# A nanobody against peptide deformylase

A glutamate on a strand of peptide deformylase sits at the heart of this site, beside a hydrophobic patch and near an acidic loop. The binder is a nanobody that meets this surface mainly through its CDR3 loop.

Target: MAIRNIRKIGDDVLRKKCKEITEITPRDLVLIKDMAETMYAADGVGLAAPQVGILKRLFVIDIRDEEGLMVFINPEILETSGSQIDDEGCLSVPGESCEVERPNYVKVRAFNEKGEQFILEAEGLLARAVLHENDHLNGVLYVDYRK

Starting nanobody: QVQLVESGGGLVQAGDSLRLSCAASGRTDSIKNTAWFRQAPGKEREFVAAIRSSDGKTYYADSVRGRFTISKDNAKNTVNLRMNSLKSEDTAIYYCAASEYIILRAGRRADTYDYWGQGTQVTVSS

All structures and outcomes here are computed, not measured. Numbering is sequential along each chain, without an antibody numbering scheme.

The central glutamate is the target's Glu121. The binder's CDR3 makes backbone hydrogen bonds to it and to Ile119, while CDR2 reaches the target's Glu66 and Glu67. Each variant is built on the current lead, initially the starting nanobody, and compared with it.

## Variant 1

What does R109P do? The binder's Arg109 forms a salt bridge with the target's Glu79, packs on Tyr105 and hydrogen-bonds to Glu121 through its backbone.

Result: The variant scores far below the lead, with no reliable pose. Proline lacks a backbone NH, which probably costs the bond to Glu121.

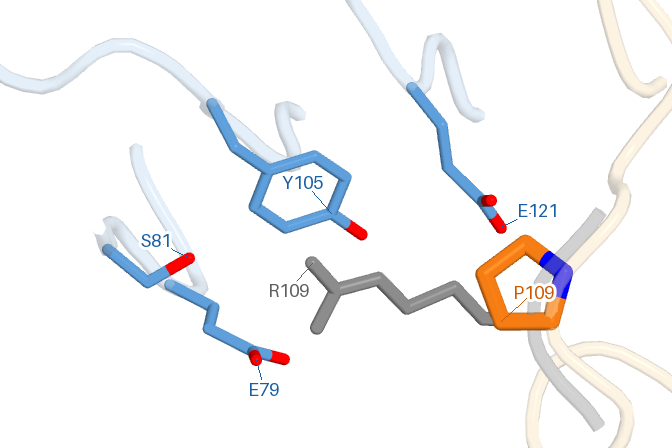
R109P beside target Glu79, Ser81, Tyr105 and Glu121, with the old side chain gray, the new one orange and target residues blue. Dashes in these pictures mark polar contacts in a single prediction; the discussion ignores those that don't recur across predictions.

## Variant 2

How do I103T and L104I fare? The binder's Ile103 grazes the target's Ile119. Leu104 pairs backbones with that residue and rests on target Met70, Phe118 and Leu120.

Result: Binding is predicted to be far worse, and no convincing complex emerges. Either lost hydrophobicity or altered shape could be responsible.

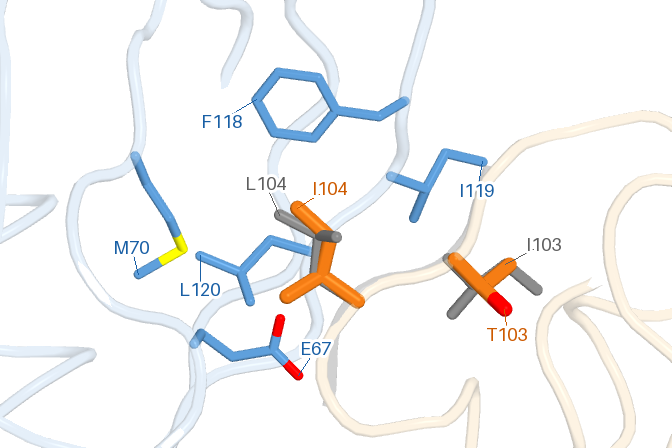
L104I and I103T near target Met70, Phe118, Ile119 and Leu120.

## Variant 3

What follows from Y101N, G107D and R108F? The binder's Tyr101 lies against the target's Arg109, Gln117 and Ile119. Gly107 brushes target Glu121, to which Arg108 makes a backbone hydrogen bond.

Result: The trio is predicted to be strongly deleterious, leaving the pose uncertain. Adding negative charge and removing positive charge near Glu121 may contribute, as may lost packing at 101.

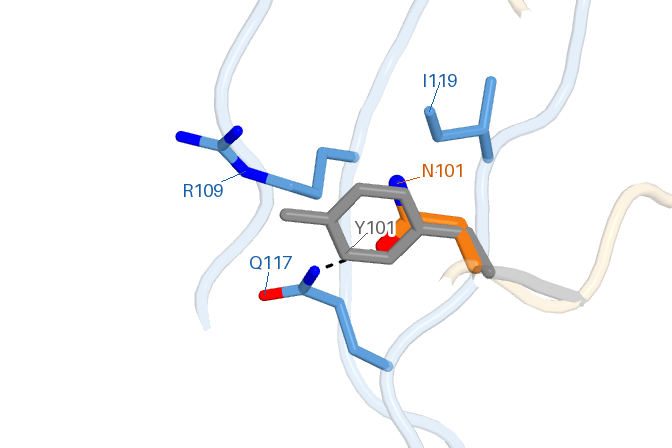
Y101N near target Arg109, Gln117 and Ile119.

## Variant 4

What about L104V, A106P and R109S? The binder's Leu104 covers the hydrophobic patch, Ala106 has no stable contact, and Arg109 reaches target Glu79, Tyr105 and Glu121.

Result: This variant scores above the lead and replaces it. Val104 packs on target Glu67 and Leu120 and pairs backbones with both Ile119 and Glu121. Ser109 gives up the salt bridge but hydrogen-bonds to target Tyr105, Lys107 and Glu121, while Pro106 only skims Glu121. Smaller side chains may let the loop settle closer, though no mutation can be credited alone.

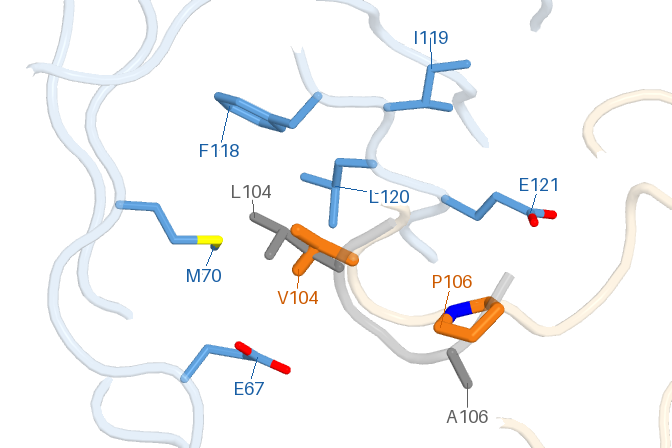
L104V and A106P near target Glu67, Phe118, Leu120 and Glu121.

## Variant 5

How do I102N and D111S compare? The binder's Ile102 packs on target Glu116 and Phe118 and pairs backbones with Ile119. Asp111 forms a salt bridge with target Lys107 but lies near the like-charged Glu79.

Result: The pair is predicted to be very harmful. Asn102 loses the Glu116 contact, and Ser111 holds Lys107 by only a hydrogen bond. Weaker packing and lost charge pairing probably outweigh any relief from repulsion.

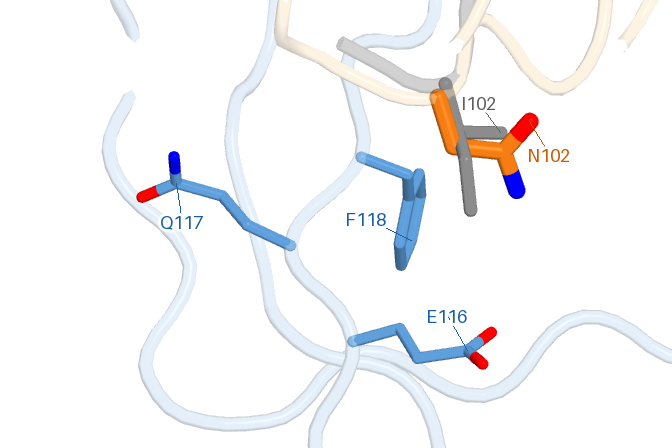
I102N near target Glu116, Gln117 and Phe118.

## Variant 6

What do I103L and R105N change? The binder's Ile103 lightly touches target Ile119 and Glu121. Arg105 forms salt bridges with target Asp65 and Glu66 and packs on Glu67, Leu120 and Leu126.

Result: The variant is predicted to bind worse. Leu103 packs on Ile119, but Asn105 offers only a hydrogen bond to Glu121's backbone. It seems too short, and lacks the charge, to engage the acidic loop.

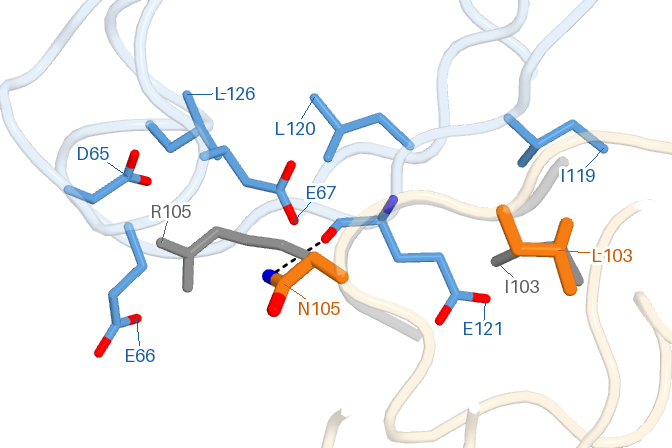
R105N and I103L near target Asp65, Glu66, Ile119 and Glu121.

## Variant 7

What happens with V104T and S109N? The binder's Val104 pairs backbones with target Ile119 and Glu121, while Ser109 hydrogen-bonds to target Tyr105, Lys107 and Glu121.

Result: The design scores far below the lead. Thr104 loses the backbone bond to Glu121, and Asn109 trades Tyr105 and Lys107 for Glu79. The binder's Arg108 also loses its bond to Glu121, and Asp111 its salt bridge, suggesting that the loop shifts.

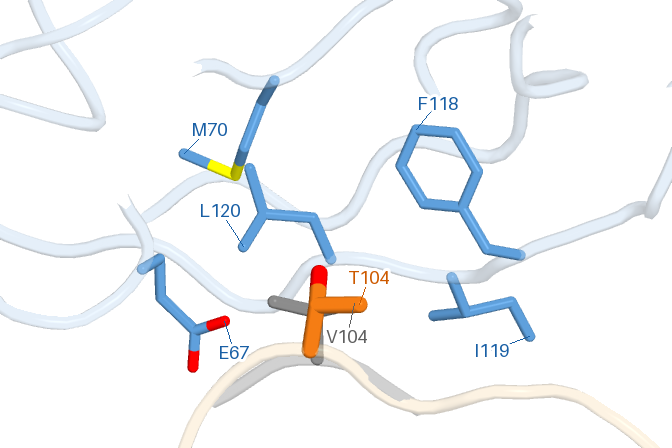
V104T near target Met70, Phe118, Ile119 and Leu120.

## Variant 8

How does the lead respond to Y101L and A110L? The binder's Tyr101 rests on target Gln117 and Ile119, and Ala110 makes no lasting contact.

Result: The mutations are predicted to be beneficial and are carried forward. Leu101 keeps the same partners, and Leu110 stays clear of the target. The binder's Arg108 gains a salt bridge with target Glu79, so the benefit may be indirect.

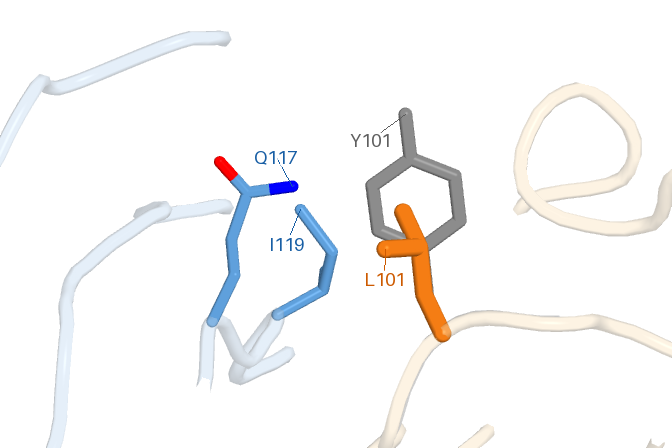
Y101L beside target Gln117 and Ile119.

## Variant 9

What comes of Y59H and I103Y? The binder's Tyr59, in CDR2, hydrogen-bonds to and packs on target Glu67. Ile103 just reaches target Ile119 and Glu121.

Result: Predicted binding is far worse, with no dependable pose. Histidine may fall short of Glu67, or a ring at 103 may crowd the loop.

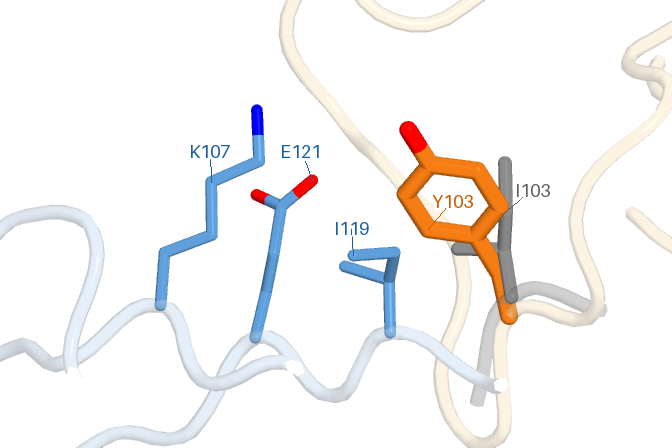
I103Y near target Lys107, Ile119 and Glu121.

## Variant 10

What does G107R do? The binder's Gly107 hydrogen-bonds to target Glu121 through its backbone.

Result: The variant is predicted to bind better and becomes the lead. Arg107 keeps that bond, packs on Glu121 and Glu123, and forms a salt bridge with Glu123. This lone mutation probably works by pairing a previously unused target charge.

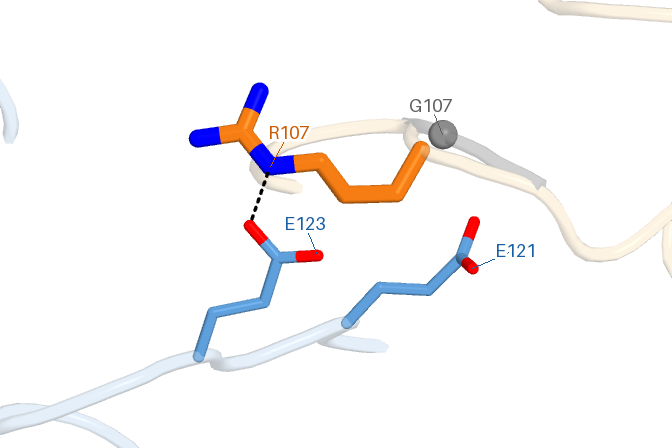
G107R beside target Glu121 and Glu123.

## Variant 11

How do L101Y and T112S fare? The binder's Leu101 and Thr112 both pack on target Ile119, and Leu101 also meets Gln117.

Result: Together they score below the lead. Tyr101 retains only Gln117, while Ser112 grazes target Lys107 and Ile119. Poorer coverage of Ile119 is the likely cost.

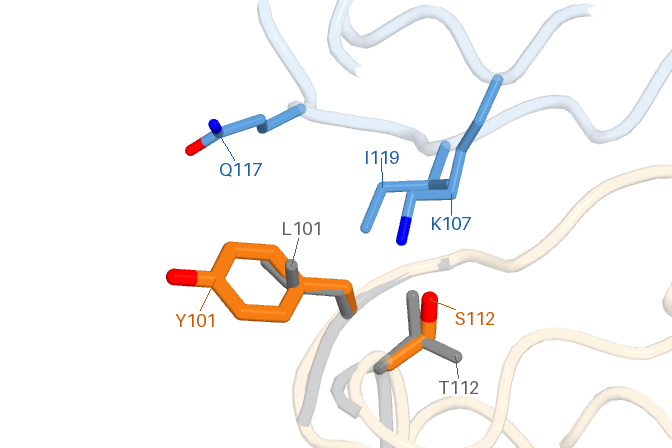
L101Y and T112S near target Lys107, Gln117 and Ile119.

## Variant 12

What about I103L with R107G? The binder's Ile103 skims target Ile119 and Glu121, and Arg107 engages Glu121 and Glu123.

Result: The combination is predicted to be harmful. Leu103 packs on Ile119, but Gly107 keeps only the backbone bond. Losing the Glu123 salt bridge is the likely cause, consistent with variant 10.

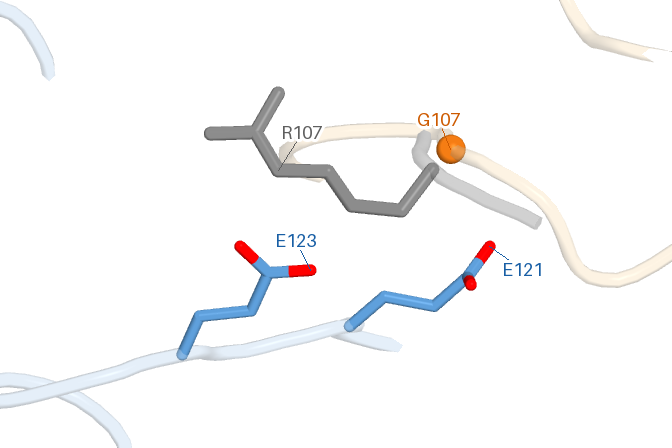
R107G beside target Glu121 and Glu123.

## Variant 13

What is the effect of R105I? The binder's Arg105 pairs with target Asp65 and Glu66 while lying across Glu67, Leu120 and Leu126.

Result: This mutation is predicted to be deleterious. Ile105 still packs on Glu67 and Leu120 but loses Leu126 and both salt bridges. Hydrophobic contact alone appears insufficient here.

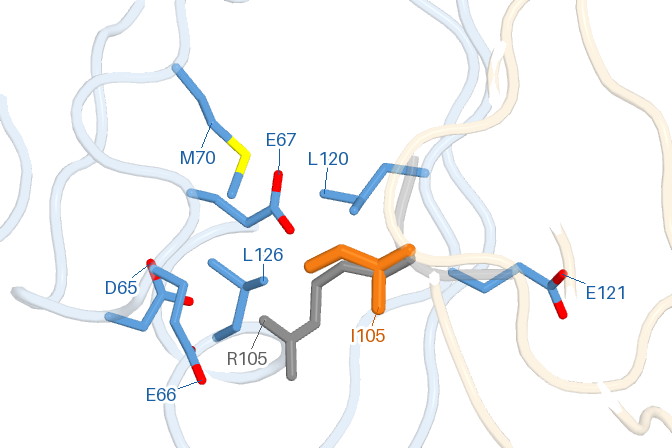
R105I near target Asp65, Glu66, Leu120 and Leu126.

## Variant 14

What do R105Y and R108L bring? The binder's Arg105 engages the acidic loop. Arg108 forms a salt bridge with target Glu79, hydrogen-bonds to Ser81 and Glu121, and packs on Tyr105.

Result: The variant scores below the lead. The binder's new Tyr105 packs broadly and hydrogen-bonds to target Asp65, while Leu108 loses Glu79 and Ser81. The preserved packing apparently cannot replace the salt bridges.

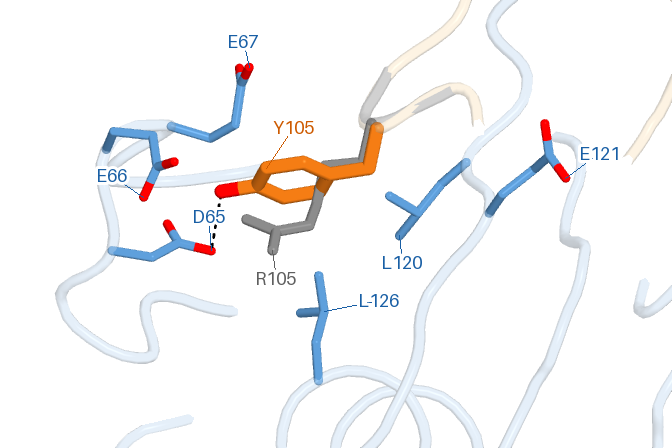
R105Y near target Asp65, Glu66, Glu67 and Leu126.

## Variant 15

How do N33S and R52T compare? The binder's Asn33, in CDR1, has no stable target contact. Arg52, in CDR2, by now only brushes target Glu67.

Result: The pair is predicted to be helpful and joins the lead. Neither new residue touches the target consistently, so the contacts do not explain the gain.

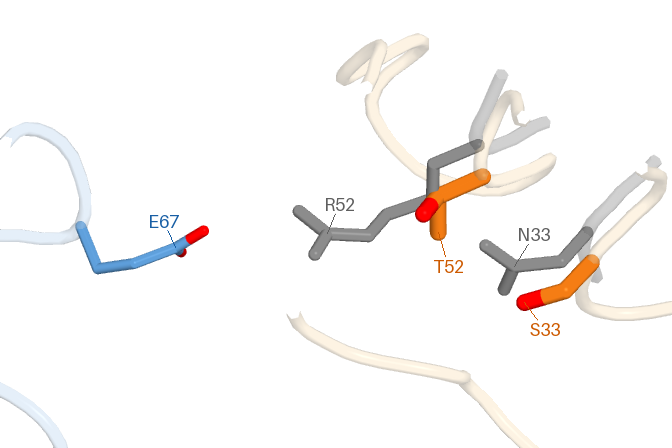
R52T and N33S, with target Glu67.

## Variant 16

What follows from L101G and S109R? The binder's Leu101 packs on target Gln117 and Ile119, and Ser109 hydrogen-bonds to target Lys107 and Glu121.

Result: Binding is predicted to be far worse. Gly101 loses its contacts. Arg109 reaches target Glu79 and Ser81, but the binder's Arg108 loses its Glu79 salt bridge and Thr112 slips off Ile119. The arginines may compete for one partner while Ile119 is left less covered.

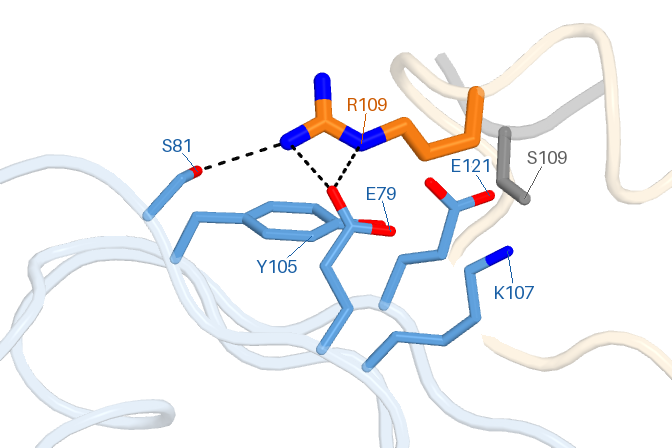
S109R near target Glu79, Ser81, Tyr105, Lys107 and Glu121.

## The resulting design

Variant 15 is the best overall, scoring far above the start with a confidently predicted interface. It carries N33S, R52T, Y101L, L104V, A106P, G107R, R109S and A110L.

Final nanobody: QVQLVESGGGLVQAGDSLRLSCAASGRTDSIKSTAWFRQAPGKEREFVAAITSSDGKTYYADSVRGRFTISKDNAKNTVNLRMNSLKSEDTAIYYCAASELIIVRPRRSLDTYDYWGQGTQVTVSS

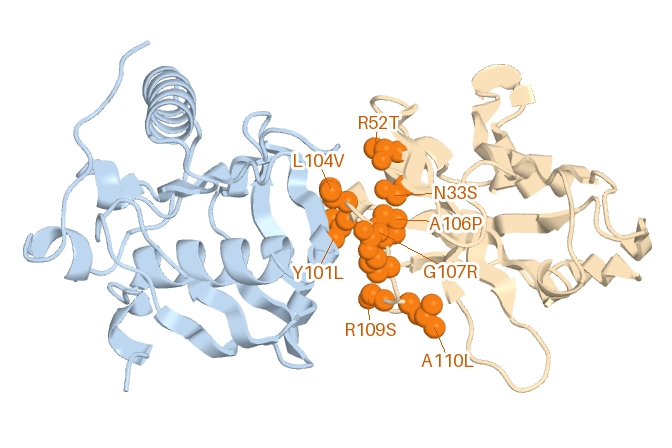
The final complex, with the target pale blue, the binder pale orange and side chains that differ from the start as orange spheres.

## What this target wants

The predictions favor a CDR3 whose backbone pairs with the target's Gln117, Ile119 and Glu121. Nonpolar side chains flank this pairing: the binder's Leu101, Ile102 and Val104, helped by Thr112, cover target residues 116 to 120.

Around that core, they favor matched charges. Binder Arg105 meets Asp65 and Glu66, Arg107 meets Glu123, Arg108 meets Glu79, and Asp111 meets the target's Lys107. Single mutations support the arginines at 105 and 107, whereas the other preferences rest on combined changes. A small hydrogen-bonding serine suits binder position 109, and Tyr59 holds the target's Glu67.

The predictions argue against proline at binder position 109, polar replacements at 101, 102 and 104, glycine at 101, and neutralizing the paired charges. Every variant that replaces Ile103 also scores lower, although that position is never changed alone.